Designing a minibinder against an Acidobacteriota cofactor biosynthesis protein

The target is a dinitrogenase iron-molybdenum cofactor biosynthesis domain-containing protein from an Acidobacteriota bacterium: MRVAIPLWEGRVSPVFDEASRILLVDVEQGRERHRREEALVAHNPFERAELFPRLGVEVLVCGMISQTQRAALSSAGIRIIPHICGSMDEVIGAVLDGRIESGALLMPGCGGDRVRRRRCRSAREKTRGVE

The starting design is a minibinder of 63 residues: DPELNKKKYALREYAKEKARKGLSKEEIIKRLRKLIQSEAFKEYKPELEKWFDKISLEEIINQ

The site consists mostly of target loops. Along the binder's first helix, K6, K7, Y9 and A10 meet a largely nonpolar patch formed by target M64, H83, C85, M107 and P108. Farther along, E13, Y14, E17 and R20 reach target W8, E9, P14 and E18. Binder L35, in the second helix, and loop residues E39, A40 and F41 cover target V15, E18, M64, S66 and T68.

Nothing here is measured in a laboratory: structures and outcomes alike are computed. Each variant is built on and compared with the template, the best design so far. Changes always refer to the binder.

1. Y9W, E17D and L35N alter both helices. Y9 rests on target C85, M107 and P108, E17 on target W8, and L35 on target V15 and E18. The prediction flags this variant as probably looser than the template. It has no reliable bound pose, so its contacts are unknown. Asparagine may be too polar for target V15, and aspartate too short to reach target W8.

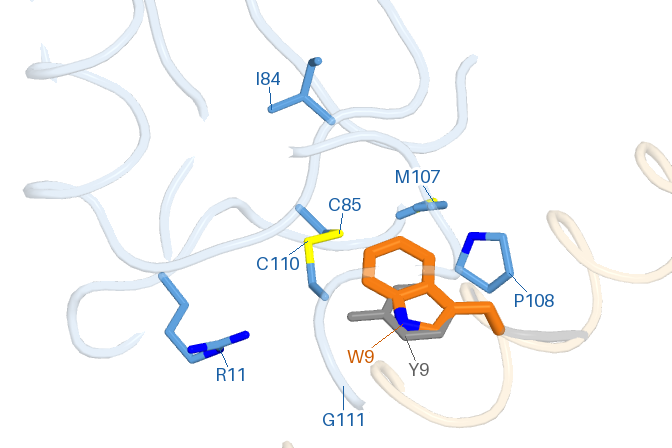
Y9W is shown near target C85, M107 and P108, with the old side chain gray, the new one orange and target residues blue. These views use one predicted model apiece and draw its polar contacts as dashes; the discussion ignores those that don't recur across predictions.

2. Y9E, E17Q and F41S replace the same tyrosine, the glutamate on target W8, and the phenylalanine against target V15 and M64. After these changes, predicted affinity is lower. The binder cannot be placed with confidence, plausibly because two aromatic rings give way to polar groups that cover nonpolar surface poorly.

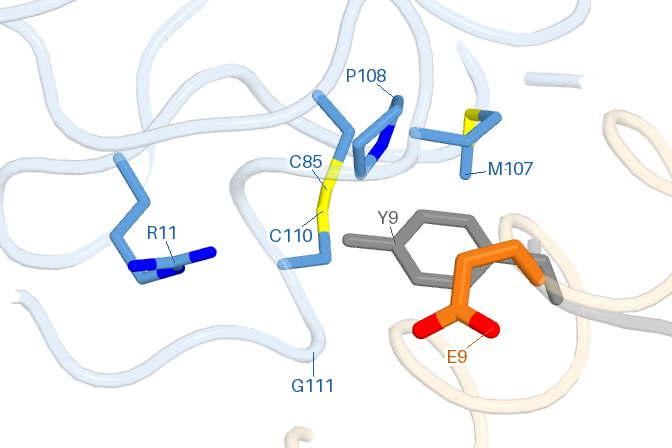
Y9E is shown with target R11, C85, M107 and P108.

3. K6M and K7M replace neighboring lysines in the first helix, K6 lying against target H83 and M107, and K7 against target M64. The predicted consequence is greatly strengthened binding, and this variant becomes the template. Both methionines keep those partners, and M6 also reaches target M64. Methionine is flexible like lysine but uncharged, so it probably fits the patch without the cost of stripping water from a charge. The credit belongs to the pair.

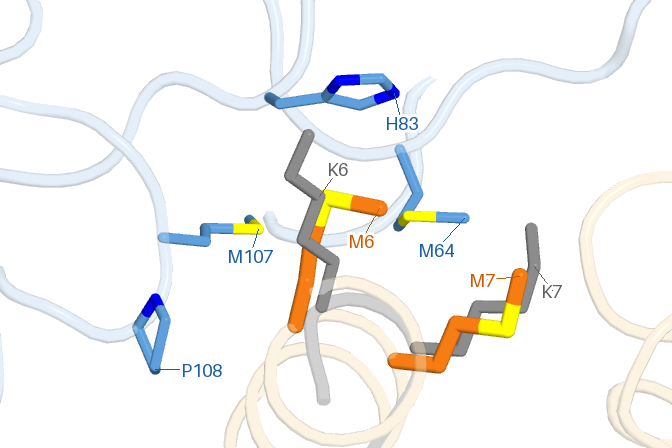
K6M and K7M are shown with target M64, H83 and M107.

4. M6T, A40M and F41Y change the helix and the loop. M6 touches target M64, H83 and M107, A40 target S66, and F41 target V15 and M64. The combination probably impairs binding, according to the model. T6 keeps target M107 and hydrogen-bonds to the backbone of target P108 and C110, while M40 spreads over target V15, D17, M64, I65 and S66. However, T6 gives up target M64 and H83, and both Y41 and L35 lose target V15. The added contacts apparently do not repay the lost packing.

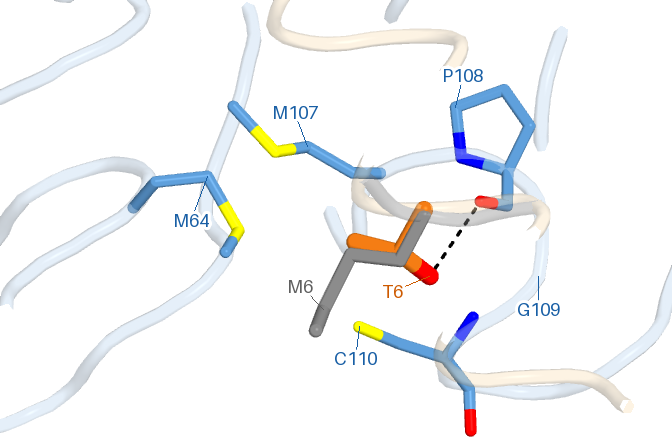
M6T is shown with target M64, M107, P108 and C110.

5. Y9W enlarges the ring on target C85, M107 and P108, Y14F removes a hydroxyl from the ring on target E18, and Q63N shortens the last residue, which has no steady partner. Should the binder carry all three, its predicted affinity falls sharply. W9 keeps its partners and binder N5 gains target G109, but F14 has no lasting contact, M6 loses target M64, and A10 loses target M64 and M107. The larger ring may prop the helix away from the patch.

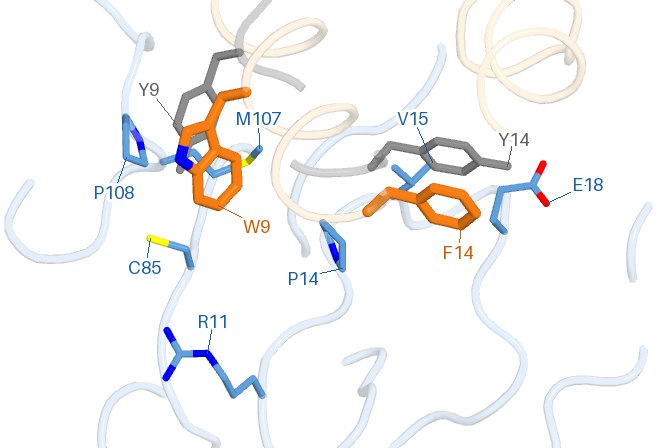
Y9W and Y14F are shown with target E18, C85, M107 and P108.

6. M6Y and A10L enlarge residues facing target M64 and M107. R20V replaces an arginine that lies on target W8 and forms a salt bridge with target E9, while E39D shortens a glutamate hydrogen-bonded to target T68. This variant is expected to lose much of its affinity. No dependable pose emerges; crowding at the patch and loss of polar links are both plausible causes.

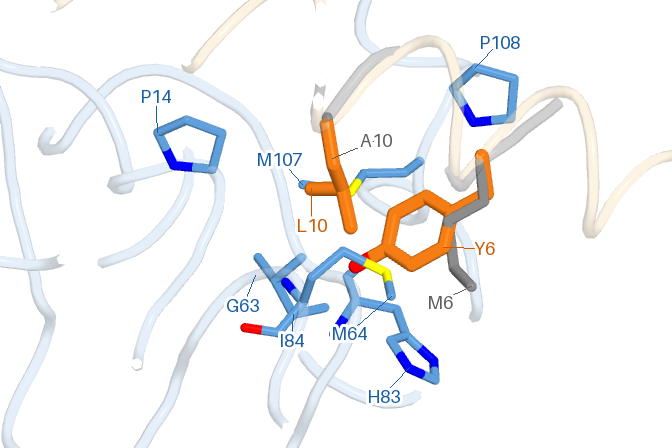
M6Y and A10L are shown with target M64, H83 and M107.

7. A10Y and K21F put rings into the first helix, where A10 sits against target M64 and M107 and K21 hydrogen-bonds to target S20. The pair is flagged as probably far looser than the template. The model finds no convincing placement. A space suited to alanine's methyl group may not admit tyrosine, and phenylalanine cannot supply lysine's hydrogen bond.

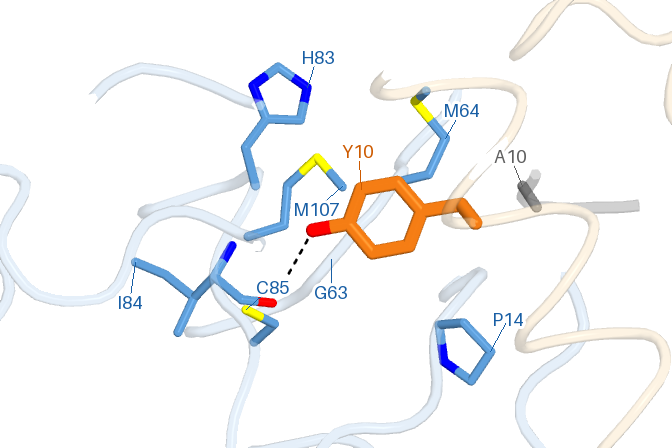
A10Y is shown with target P14, M64, H83 and M107.

8. Y9M and Y14A remove the rings on target P108 and E18, respectively. L35I reshapes the side chain on target V15, and A40E places a charge beside target S66. After these changes, computed affinity is much lower. The pose is unresolved, so lost aromatic packing is only a likely explanation, perhaps compounded by an acid near target D17.

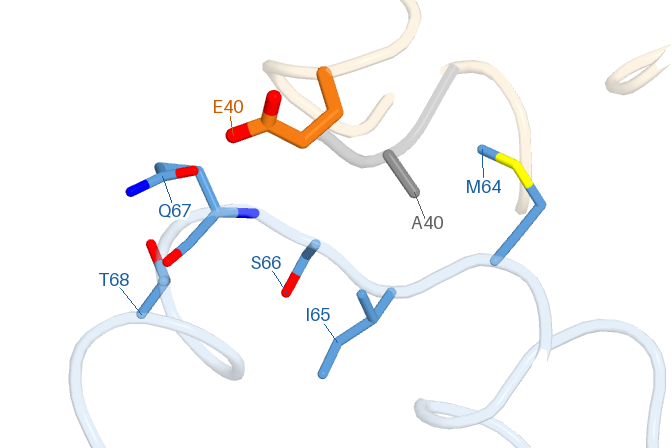
A40E is shown with target M64, S66 and T68.

9. E13L and Y14Q change helix residues on target P14 and E18, while A40L and F41I change loop residues on target S66, V15 and M64. The predicted consequence is severely weakened binding. No trustworthy complex results. Three of the new side chains are hydrophobic, which suggests that shape matters here as well as nonpolar character.

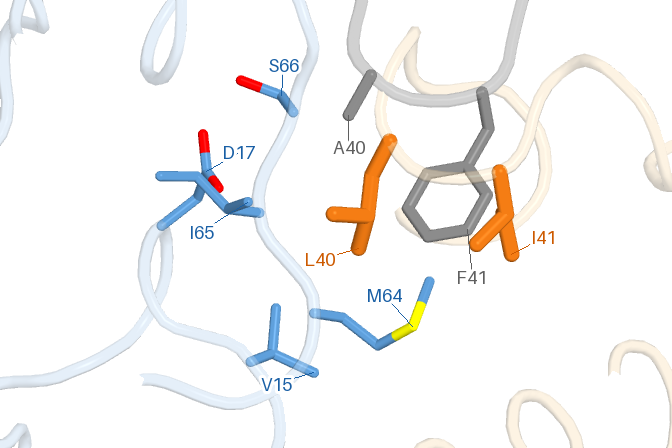
A40L and F41I are shown with target V15, M64 and S66.

10. A10V adds two methyl groups against target M64 and M107, and K18R replaces a lysine that only grazes target E18. In the model, the pair probably impairs binding greatly. The binder's position becomes uncertain. Since K18R keeps the charge at a marginal contact, suspicion falls on valine, which is bulkier than alanine and less favorable in a helix, though it is not tested alone.

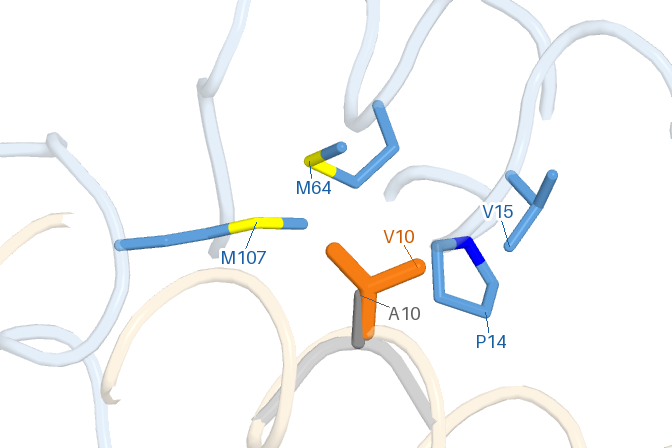
A10V is shown with target P14, V15, M64 and M107.

11. Y9W and Q63N return, now with R20E. Y9 covers target C85, M107 and P108, Q63 has no steady contact, and R20 engages target W8 and E9. Should the binder carry these changes, its affinity is expected to drop steeply. E20 stays on target W8 but lies near the like charge of target E9. W9 keeps its partners, yet A10 loses target M64 and M107 just as in variant 5, supporting the idea that tryptophan holds the helix away.

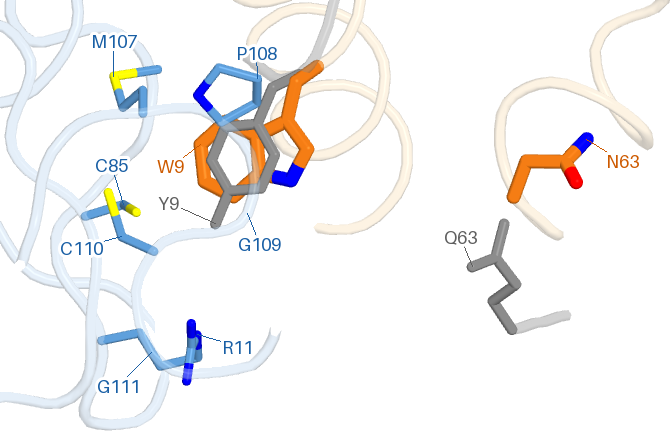
Y9W and Q63N are shown with target C85, M107 and P108.

12. Y9F takes the hydroxyl from the ring on target C85, M107 and P108, and Y14R replaces the ring on target E18 with a positive side chain. This variant is predicted to lose a great deal of affinity. Without a credible pose, no contacts explain the loss. Offering target E18 an opposite charge is apparently not enough.

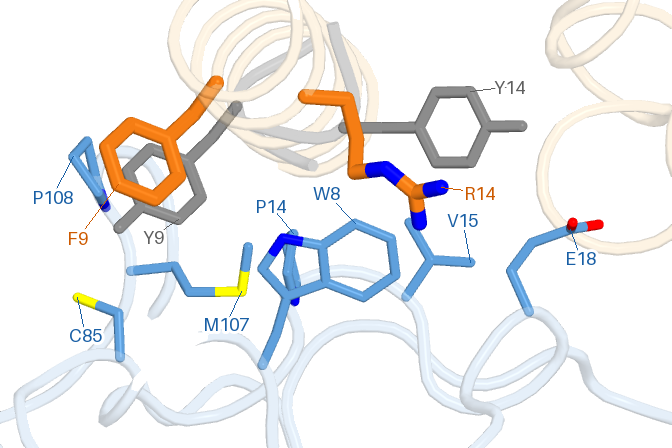
Y9F and Y14R are shown with target V15, E18, C85 and P108.

13. P2A, K18Q and R20E alter the first helix, and A40T the loop. P2 has no steady partner, K18 brushes target E18, R20 engages target W8 and E9, and A40 touches target S66. The prediction flags the set as probably far tighter, and it becomes the template. T40 meets target M64 and hydrogen-bonds to the backbone of target S66. E20 lies on target W8 and hydrogen-bonds to it, and binder E17 gains a hydrogen bond to target S13. A2 and Q18 make no lasting contact, though alanine may steady the helix. The new bonds plausibly outweigh the lost salt bridge, and R20E alone seems unlikely to explain variant 11.

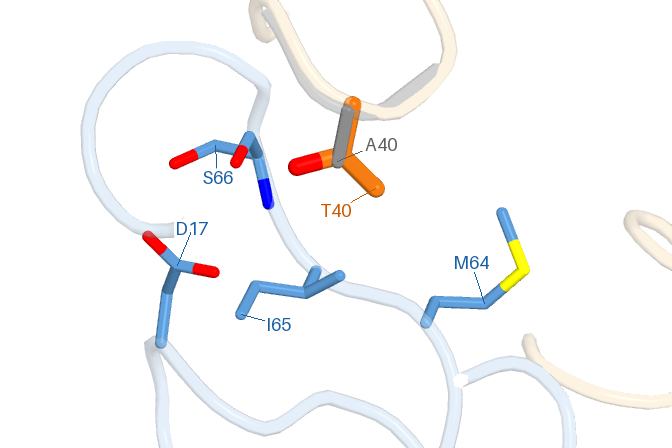
A40T is shown with target D17, M64, I65 and S66.

14. Y9F, E17Q, Q37K and T40V come together. Y9 lies on target C85, M107 and P108, E17 and T40 hydrogen-bond to target S13 and S66, respectively, and Q37 has no steady contact. The set probably impairs modelled binding. F9 keeps its partners, Q17 touches target W8 and P14, V40 touches target D17, M64 and S66, and K37 stays free. M6 gains target C110, but E20 no longer rests on target W8. Losing the hydrogen bonds at positions 17 and 40 may account for the decline.

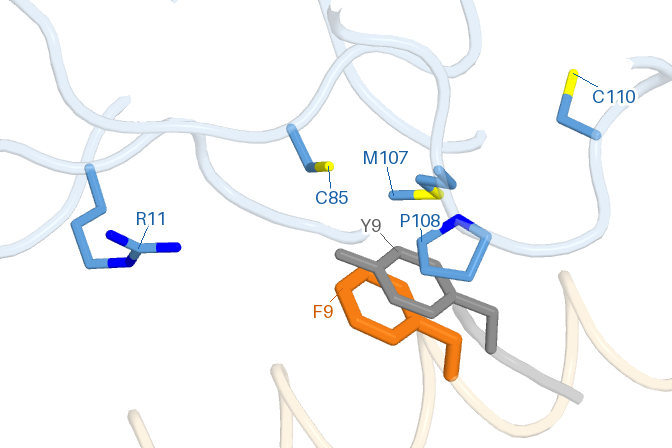
Y9F is shown with target C85, M107 and P108.

15. N5Q, Y9L, K21A and L35R span both helices. N5 has no steady partner, Y9 covers the nonpolar patch, K21 now leans on target W8, and L35 touches target V15 and E18. Should the binder carry all four, its computed affinity falls a long way. No pose is reliable. Smaller side chains at 9 and 21 may leave surface uncovered, and arginine may suit target V15 poorly.

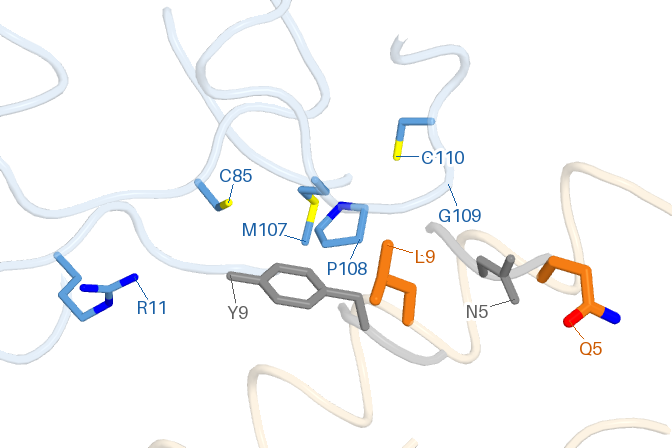
Y9L and N5Q are shown with target C85, M107, P108 and G109.

16. Y9I and A10V put branched side chains on the patch around target M107, K21M replaces the lysine on target W8, and E39A removes the carboxylate bonded to target T68. The variant is expected to lose affinity heavily. Its placement is uncertain. Branching close to the backbone may strain the helix and its fit, while alanine offers no side-chain hydrogen bond.

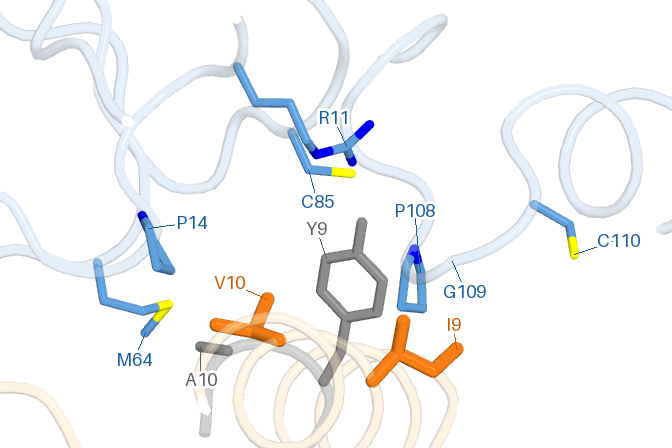
Y9I and A10V are shown with target P14, M64, C85 and P108.

17. M6L changes the residue on target M64, H83 and M107, E20V and K21T change two on target W8, and E39Q neutralizes the one on target S66, Q67 and T68. Together they are predicted to impair binding severely. The pose shifts. L6 and V20 keep their packing partners, but T21 and Q39 only skim theirs, and the hydrogen bonds to target W8, S13 and T68 disappear. E17 gains target P14, whereas A10 loses target M107 and F41 loses target M64. Weakened polar anchors may let the whole binder slip.

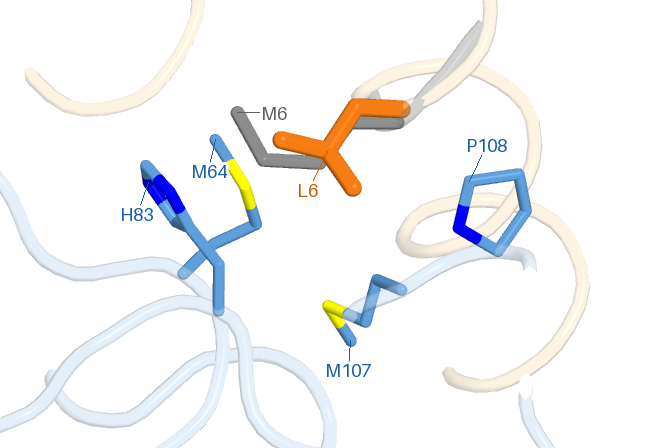
M6L is shown with target M64, H83 and M107.

18. Y14F, A19L and Q63N change the tyrosine now lying on target V15 and E18, and two residues without steady target contacts. This variant is predicted to gain affinity, and it becomes the template. F14 keeps both partners, while L19 and N63 remain off the interface. The pose shifts, with E17 settling against target S13 and E20 losing its hydrogen bond to target W8. These contacts do not clearly explain the gain. Y14F and Q63N also occur in variant 5, so that loss may reflect Y9W or the earlier template.

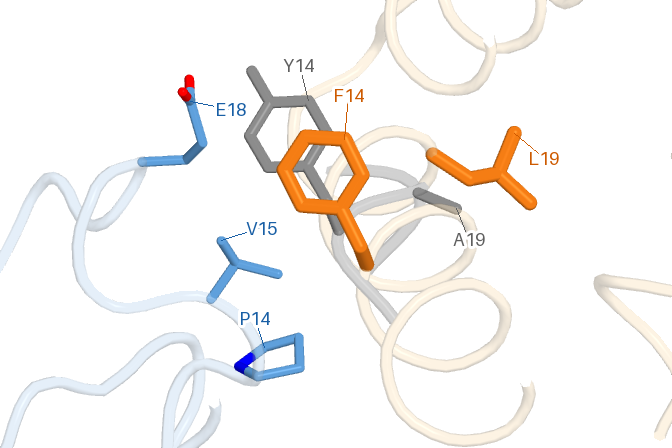
Y14F and A19L are shown with target P14, V15 and E18.

19. F14Y and L35N add polarity against target V15 and E18, E39D shortens the side chain hydrogen-bonded to target Q67 and T68, and E43Y changes a loop residue with no steady partner. The prediction flags the set as probably much looser than the template. No clear pose remains. Aspartate may fall short of its partners, and asparagine may cover target V15 poorly, consistent with variants 6 and 1.

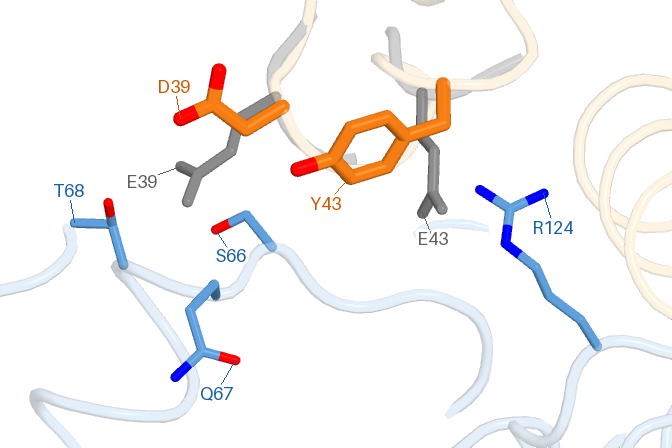
E39D and E43Y are shown with target S66, Q67, T68 and R124.

The best design is variant 18, which has a confidently modelled interface and is predicted to bind far better than the start. It carries P2A, K6M, K7M, Y14F, K18Q, A19L, R20E, A40T and Q63N: DAELNMMKYALREFAKEQLEKGLSKEEIIKRLRKLIQSETFKEYKPELEKWFDKISLEEIINN

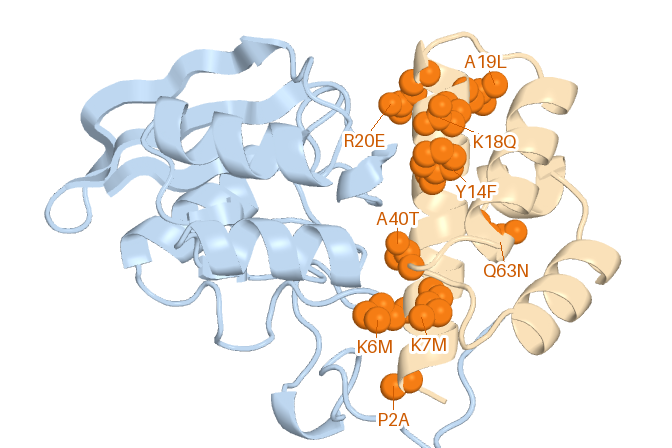
The whole final complex shows the target in pale blue, the binder in pale orange, and side chains that differ from the start as orange spheres.

The predictions favor close, uncharged packing on the patch around target M64 and M107: methionines at binder positions 6 and 7, tyrosine at 9 and a small alanine at 10. Around target V15 they favor the nonpolar binder residues F14, L35 and F41, with E13 on target P14 and a compact T40 against target M64.

Polar links border this packing. In the final model, binder E17 hydrogen-bonds to target S13, K21 to target S20, and E39 to target Q67 and T68, while E20 forms a salt bridge with target R11. Binder E17, E20 and K21 also lie against target W8, so long polar side chains appear to suit that edge.

The predictions disfavor variants that enlarge A10, replace Y9, L35 or F41, or shorten or neutralize E39. Because every variant combines changes, these preferences are inferences from recurring patterns.